The target is an anti-sigma factor antagonist from Streptosporangiaceae, or possibly one domain of it.

Target sequence: MRHQHLPGLSLIALAGEIDRTTSAQLADYVARVRRAGDHVVFDLTELRFLDSSGLRVLLMCAQACAAEGVQVHLAGARAAPARLLTTTGLGGHLPVHAEVEQAITAAVTQGG

Starting nanobody (both chains are numbered sequentially, with no antibody scheme): EVQLVESGGGLVQAGGSLRLSCVASGIDIDLHSLAWYRQPPGNERDWVATIWLDSIKYADSVKGRFTVSRDNAKNTLYLQMNSLEPEDTATYYCWDKNFKIWGQGTLVTVSS

Co-folded model of the target and the binder:
């Protein structure tokens, strides 16, 4: 897991597998690196596996961000993670982008 | 195929209680934004309550009398309705925001 802070934005890159055995570690990492009041972009490009336990961590972050008037964006999902996002209908609830650059652009231009 | 089926409606005297159920199939409701709406006879659908993750919100007209809960093991959303009034007479619908899908509805009639 890696992160980068941009003006008003926390970019968090996930890699490998996120499941029930690793989701608590993800939650702790996100809580440590996310700046309050930032929009968040989760870069899922290097993520090979994501289940509902991991997705719940991302959605809890989205709920916290919504309370602060900012938004979570998901980007770059492939294979199994992409299928999970589709089968949960998540695009109807929060922004899902094909590429990280699209998510960054959307986060910077939304304000909020 | 995604489907929502409401049940538990019926005739009840003013001051009484009912519990409505919404059983989901084809989705895991744990991660979904779900809502109850109601449509009084001859009127439009009115928002009643929304549940998403740990957040529950209620319309002012039902606050303190209605309670939303979720049983993930049964994939079921509940609406507990207490202190019912004749104005609560309506067809009650559950709604999934992620897929924008309505159930068929269950009729609640509150007699004076």
């Amino acid at each position: 897991m890696r992160h980068q802070h941009l003006p008003g934005l926390s970019l968090i890159a996930l890699a490998g597998e996120i499941d029930r055995t690793t989701s608590a570690q993800l939650a702790d990492y996100v809580a440590r690196v996310r700046r309050a009041g930032d929009h968040v972009v989760f870069d899922l490009t290097e993520l090979r596996f994501l289940d509902s336990s991991g997705l719940r961590v991302l959605l809890m972050c989205a709920q916290a961000c919504a309370a602060e008037g900012v938004q979570v964006h998901l980007a770059g999902a492939r294979a199994a993670p992409a299928r999970l996002l589709t089968t949960t209908g998540l695009g109807g609830h929060l922004p899902v982008h094909a590429e990280v650059e699209q998510a960054i652009t959307a986060a910077v231009t939304q304000g909020g | 195929e995604v489907q929502l089926v409401e049940s538990g409606g019926g005739l009840v005297q003013a001051g009484g209680s009912l519990r409505l159920s919404c059983v989901a199939s084809g989705i895991d409701i744990d991660l979904h934004s779900l809502a109850w709406y109601r449509q009084p006879p001859g009127n439009e659908r009115d928002w009643v309550a929304t549940i998403w993750l740990d957040s529950i919100k209620y319309a002012d007209s039902v606050k303190g009398r209605f309670t939303v809960s979720r049983d993930n093991a049964k994939n079921t959303l509940y609406l507990q309705m207490n202190s019912l009034e004749p104005e609560d007479t309506a067809t009650y619908y559950c709604w999934d925001k992620n897929f924008k899908i309505w159930g068929q509805g269950t009729l609640v009639t509150v007699s004076s």

All the structures and binding effects described here come from computation, not from experiment.

The first variant, Leu31Thr + Leu53Asn, replaces two binder leucines with smaller, polar residues. Leu31, in CDR1, lies against the target's Ser52, Leu55, Arg56 and Leu59, while Leu53, in CDR2, lies against the target's Leu59, Met60 and Gln63. By the model, this variant is less likely to bind than the starting design, which remains the template, the best design so far and the base for further mutations. No reliable binding pose emerges. Both leucines cover a largely nonpolar stretch of helix, which polar groups probably suit poorly, although the two effects cannot be separated.

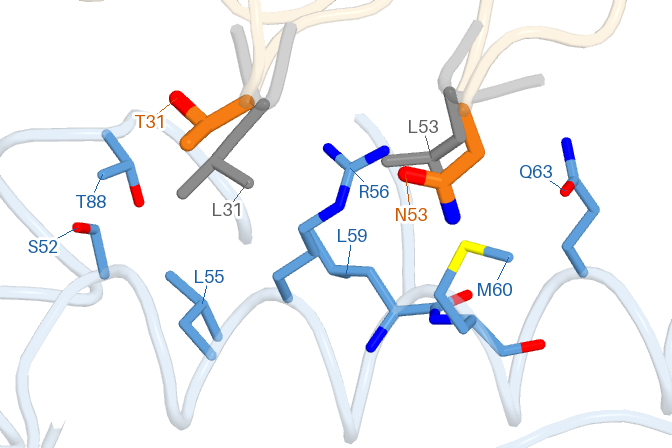
Leu31Thr + Leu53Asn, laid onto the template's pose near target Leu55, Arg56, Leu59 and Met60, with old side chains in gray, new ones in orange and target residues in blue. Throughout, dashed lines are the polar contacts of just the one model drawn; the text follows the consensus of the predictions, so the two can differ.

His32Arg + Leu53Tyr enlarges one residue in each of the same loops. The binder's His32 forms a hydrogen bond to the backbone of target Thr88, and Leu53 covers the patch around target Met60. The predicted chance of binding falls, and the template is kept. The variant has no dependable placement on the target. A long, charged arginine may be unable to reproduce the histidine's short reach to the backbone, but the tyrosine could also be responsible.

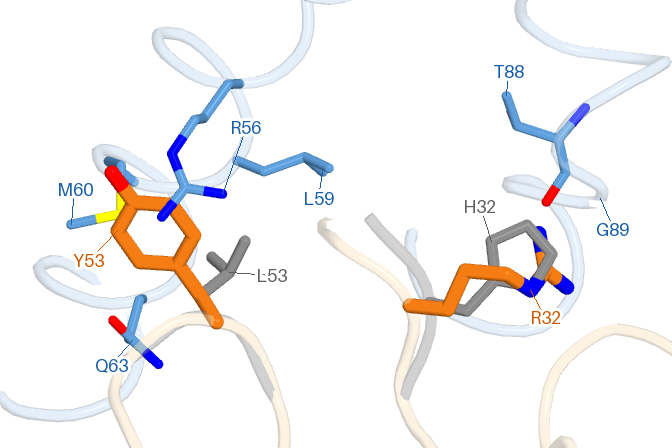
His32Arg + Leu53Tyr on the template's pose, with target Leu59, Met60, Gln63 and Thr88.

Trp52Arg acts alone on a well-connected CDR2 residue. The binder's Trp52 rests against the target's Ala62, Gln63 and His93, hydrogen bonds to His93, and uses its backbone for a hydrogen bond to Gln63. With arginine here, the model finds the nanobody less likely to bind, so the tryptophan stays. The position of the variant on the target is uncertain. Arginine is long and can donate hydrogen bonds, but it probably cannot replace the broad, rigid surface of an indole ring.

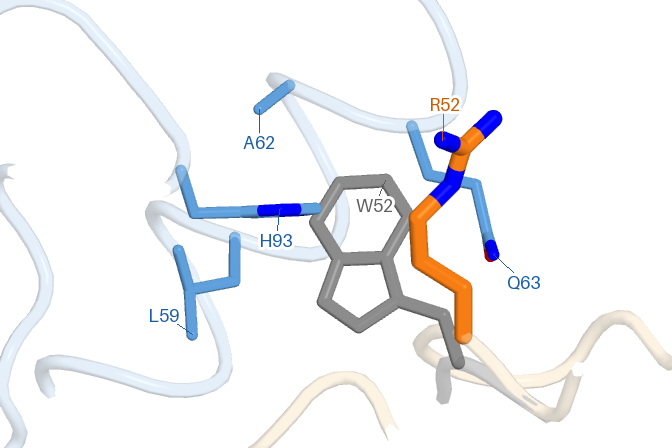
Trp52Arg superposed on the template's pose beside target Leu59, Ala62, Gln63 and His93.

In Asp30His + Ser55Gly, the binder gives up a CDR1 aspartate that forms a salt bridge with target Arg56, along with a CDR2 serine that only grazes target Gln63. Binding becomes less likely in the model, and neither mutation is adopted. No convincing complex is predicted. Histidine cannot supply the negative charge that pairs with the arginine, which is the simplest explanation, though glycine may also loosen CDR2.

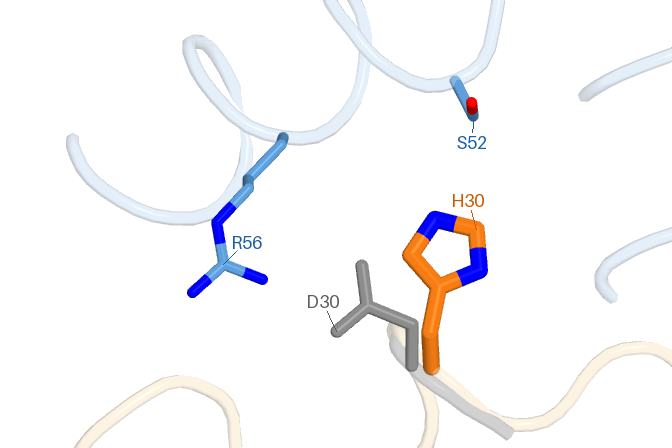
Asp30His, shown on the template's pose with target Ser52 and Arg56.

Leu31Val + Ser33Asp changes two CDR1 residues. The binder's Leu31 sits on the target helix running from Ser52 to Leu59, and its Ser33 touches target His93. The model rates this variant more likely to bind, and it becomes the template.

Val31 retains the leucine's partners, and Asp33 still touches target His93, but their neighbors adjust. Binder Asp28 gains a hydrogen bond to target Ser52, and the backbone of binder Asp30 gains one to target Arg56. Binder His32 now rests against target Thr88 instead of bonding to its backbone, while binder Trp52 stops packing against target Gln63. A shorter nonpolar residue at position 31 may let the loop settle differently, and aspartate is a plausible partner for histidine, but neither mutation can be credited alone.

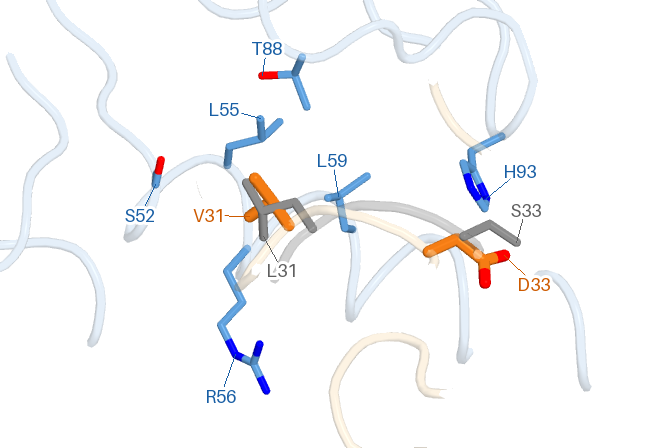
Leu31Val + Ser33Asp with target Ser52, Leu55, Arg56, Leu59 and His93.

Leu53Lys puts a positive charge where the binder's leucine meets the target's Leu59, Met60 and Gln63. This variant is much less likely to bind, by the model, and is set aside. It finds no well-defined pose. The lysine would bring its charge onto a nonpolar patch and close to target Arg56, so both the cost of shedding water and charge repulsion may count against it.

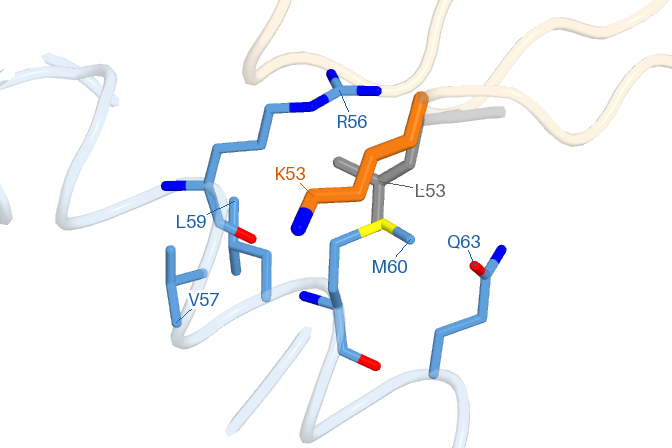
Leu53Lys laid onto the template's pose among target Arg56, Leu59, Met60 and Gln63.

Asp33Leu exchanges the binder's newly acquired aspartate, which touches target His93, for a nonpolar residue of similar shape. The modelled likelihood of binding drops sharply, and Asp33 is retained. The variant cannot be placed with confidence. Since serine and aspartate both allow a complex to form in the model, the site appears to prefer a small polar side chain beside the target histidine.

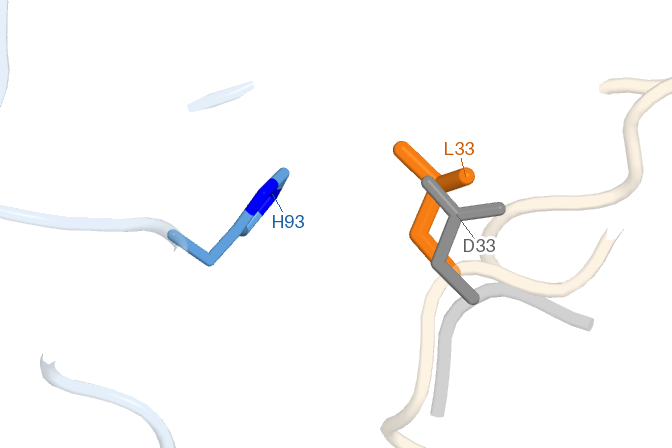
Asp33Leu next to target His93.

Asp28Thr + Leu53His alters the binder's aspartate that hydrogen bonds to target Ser52 and, once again, its leucine over target Leu59 and Met60. The pair leaves the nanobody far less likely to bind in the model, so the template stands. No trustworthy pose is found. Threonine removes a negative charge near target Arg56 and may not preserve the hydrogen bond, while histidine brings a polar ring to a greasy surface. Either could account for the loss.

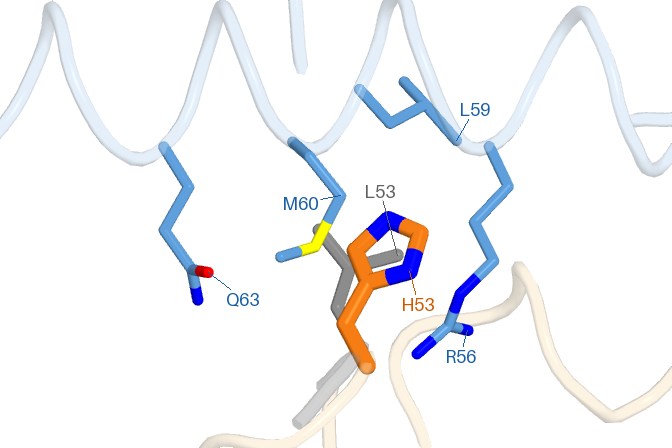
Leu53His on the template's pose, facing target Arg56, Leu59, Met60 and Gln63.

His32Ser + Ser55Asn shortens the binder residue that rests on target Thr88 and lengthens the one that just brushes target Gln63. By the model, the result is less likely to bind, and it is not carried forward. Asn55 does make a hydrogen bond to target Gln63, and binder Asn98 now touches target Gly89 and bonds to its backbone. Ser32, however, has no consistent contact with the target. The added hydrogen bonds apparently do not compensate for the missing histidine ring.

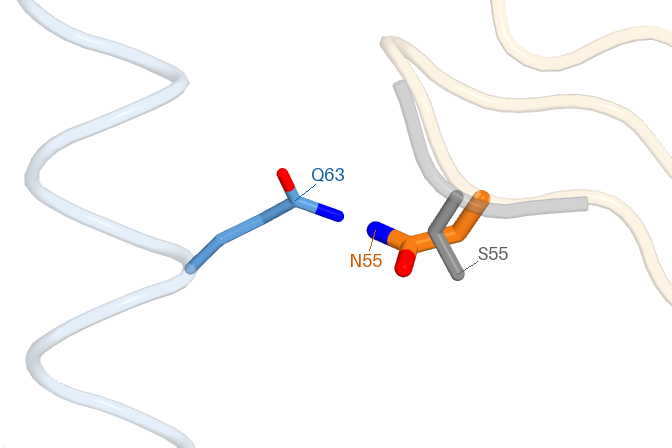
Ser55Asn beside target Gln63.

Trp52Asn substitutes a small amide for the binder's tryptophan, which in the current template lies against target Leu59 and His93. Predicted binding is much less likely, and the template is unchanged. The model cannot settle on a pose. Arginine and asparagine differ greatly in size and charge, yet both lose ground here, which suggests that the large aromatic surface is what matters.

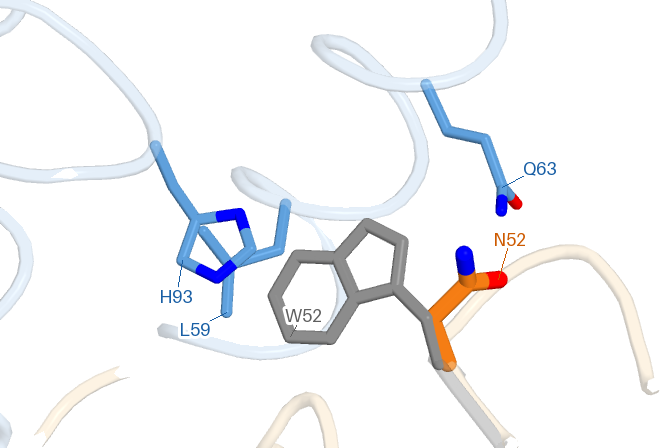
Trp52Asn overlaid on the template's pose with target Leu59, Gln63 and His93.

His32Phe keeps an aromatic ring at the binder position touching target Thr88, but removes its nitrogen atoms. The model judges the variant far less likely to bind, and histidine remains. No firm binding arrangement is predicted. A ring alone is evidently insufficient: phenylalanine is somewhat larger and cannot hydrogen bond through its side chain, either of which may matter so close to the target's backbone.

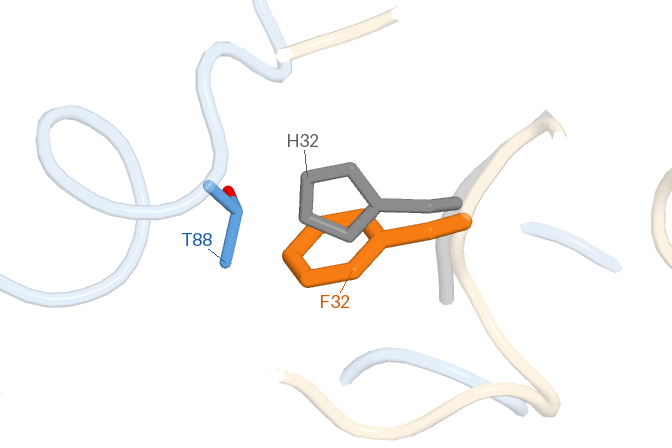
His32Phe alongside target Thr88.

Phe99Leu moves to CDR3, where the binder's phenylalanine lies across the target's Thr87, Thr88 and Gly89. The leucine variant is more likely to bind, by the model, and takes over as the template. Leu99 makes only light contact with those same residues, so the contacts do not explain the gain. One possibility is that a less bulky side chain lets the rest of the nanobody sit more comfortably.

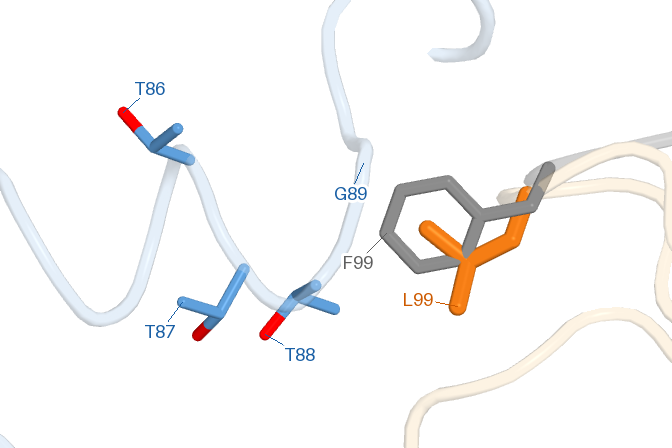
Phe99Leu near target Thr86, Thr87, Thr88 and Gly89.

Leu53Trp + Asn98Gly adds bulk in CDR2 and removes it in CDR3. The binder's Leu53 touches target Leu59, Met60 and Gln63, while its Asn98 hydrogen bonds to target His93 and to the backbone of target Thr88. The computed likelihood of binding rises, and both mutations enter the template.

Trp53 spreads over the target's Arg56, Leu59 and Met60 and hydrogen bonds to its Gln63, whereas Gly98 only skims target Thr86, Thr87 and Gly89. CDR1 also finds new partners. Binder Asp28 forms a salt bridge with target Arg56, binder His32 bonds to the backbone of target Thr87, and binder Asp33 makes a hydrogen bond from backbone to backbone with target Thr88. In exchange, binder Val31 loses contact with target Ser52 and Arg56, and binder Asp54 loses its salt bridge to that arginine.

Tryptophan offers more nonpolar surface than the asparagine, tyrosine, lysine or histidine tried at position 53, together with a hydrogen bond donor. Glycine may make room for CDR1 to reach the target's backbone. Both explanations are plausible, and the gain belongs to the pair.

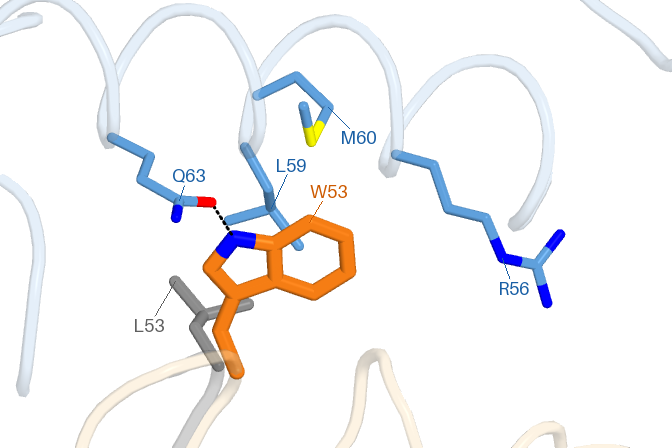
Leu53Trp with target Arg56, Leu59, Met60 and Gln63, the earlier binder laid onto the new pose.

Asp30Gln + His32Tyr returns to CDR1, where the binder's Asp30 pairs with target Arg56, and its His32 rests on target Thr88 while bonding to the backbone of target Thr87. This combination is much less likely to bind in the model and is dropped. Gln30 still touches the arginine and Tyr32 touches both threonines, but the salt bridge and the hydrogen bond are gone. Binder Asp28 also loses its hydrogen bond to target Ser52. Touching the same residues seems a poor substitute for these specific polar interactions.

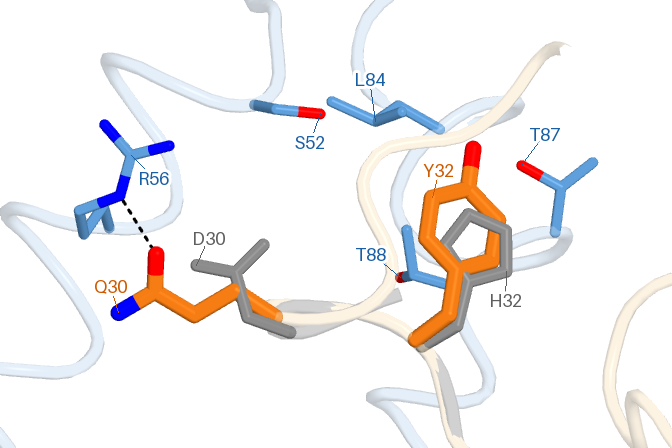
Asp30Gln + His32Tyr with target Ser52, Arg56, Thr87 and Thr88.

Asp33Pro changes both the side chain and the backbone of a binder residue that now touches target Gly89 and His93, hydrogen bonds to that histidine, and pairs its backbone with that of target Thr88. The modelled chance of binding falls steeply, so the aspartate is kept. The variant lacks a credible pose. Like leucine, proline offers the histidine no polar side chain. It also has no backbone NH and restricts the loop's shape, which could disrupt the backbone pairing.

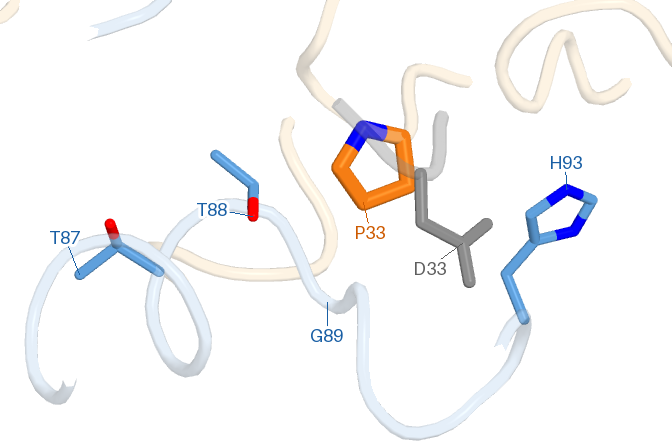
Asp33Pro beside target Thr87, Thr88, Gly89 and His93.

Gly98Glu + Leu99Gln places two long polar side chains in CDR3. The binder's Gly98 passes lightly over target Thr86, Thr87 and Gly89, and its Leu99 now rests on target Thr87. The model makes this variant far less likely to bind, leaving the template as it is. Its placement on the target is unresolved. Glutamate may crowd the close approach that glycine permits, and glutamine replaces a nonpolar contact, but their shares of the loss are unknown.

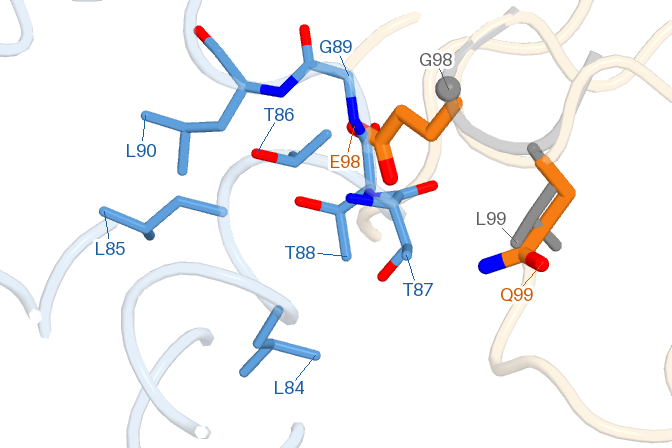
Gly98Glu + Leu99Gln laid onto the template's pose near target Thr86, Thr87, Thr88 and Gly89.

Asp54Asn + Asp96Phe removes two negative charges from the binder. Asp54, in CDR2, touches and hydrogen bonds to target Gln63, while Asp96, in CDR3, makes only marginal contact with target Thr87. Binding is predicted to be much less likely, and both aspartates stay. Asn54 keeps the hydrogen bond and Phe96 rests against the threonine, so the contacts give little explanation. The charges may help near target Arg56 or support the binder's own loop structure.

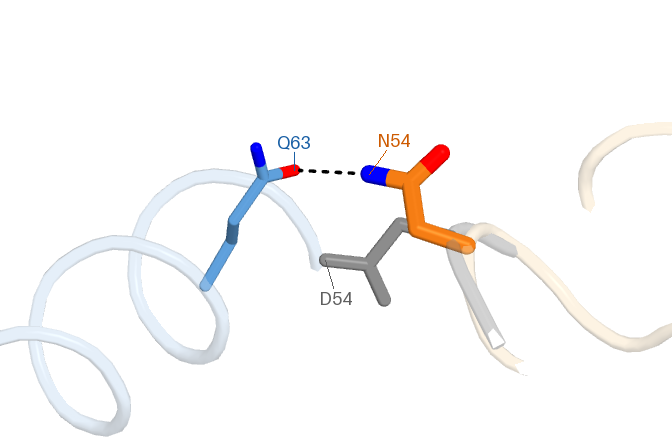
Asp54Asn next to target Gln63.

His32Phe + Trp53Leu combines a mutation seen earlier with a return to the original leucine. The binder's His32 engages target Thr87 and Thr88, and its Trp53 covers target Arg56, Leu59 and Met60 while bonding to target Gln63. By the model, the variant is far less likely to bind, and it does not replace the template. No secure pose is obtained. Phenylalanine cannot make the histidine's hydrogen bond and has already caused a large loss alone, so this result says little about the separate value of Trp53.

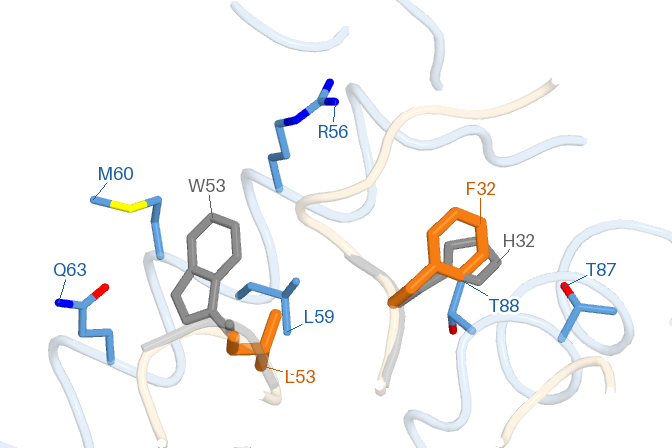
His32Phe + Trp53Leu on the template's pose, with target Arg56, Leu59, Met60, Gln63, Thr87 and Thr88.

The best design overall is therefore the template carrying Leu31Val + Ser33Asp + Leu53Trp + Asn98Gly + Phe99Leu. By the model, it is much more likely to bind than the starting nanobody, and its interface is predicted with confidence.

Final sequence: EVQLVESGGGLVQAGGSLRLSCVASGIDIDVHDLAWYRQPPGNERDWVATIWWDSIKYADSVKGRFTVSRDNAKNTLYLQMNSLEPEDTATYYCWDKGLKIWGQGTLVTVSS

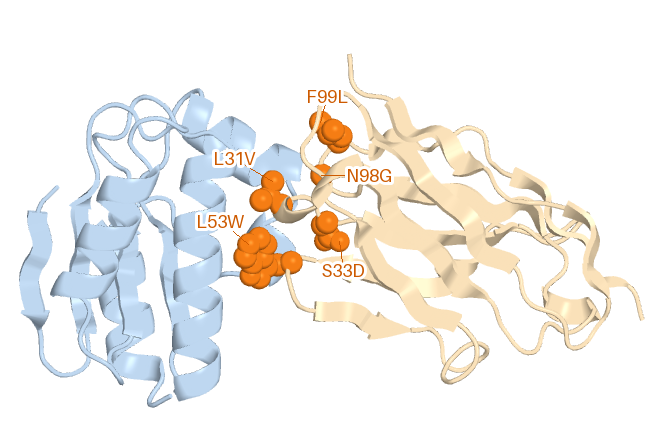
The whole final complex, with the target in pale blue, the binder in pale orange and the side chains that differ from the start as orange spheres.

For this target, the predictions favor a binder that covers the nonpolar helical surface and forms polar contacts around it. Binder position 31 suits a compact nonpolar residue such as valine, against target Leu55 and Leu59. Position 52 favors tryptophan, against target Leu59, His93 and Leu94. Position 53 favors a large, mostly nonpolar side chain over target Leu59 and Met60, with tryptophan also reaching target Gln63. Around this core, aspartates at binder positions 28 and 30 pair with target Arg56, and another at 54 bonds to target Gln63.

At the target's Thr87 to His93 segment, the predictions favor histidine at binder position 32 and aspartate at 33, which together engage the exposed backbone and target His93. CDR3 fares best with little bulk, using glycine at 98 and leucine at 99. The changes to avoid are positive or small polar side chains at binder positions 52 and 53, replacement of His32, leucine or proline at 33, and, on the evidence of paired mutations, loss of the interface aspartates or long polar residues at both 98 and 99.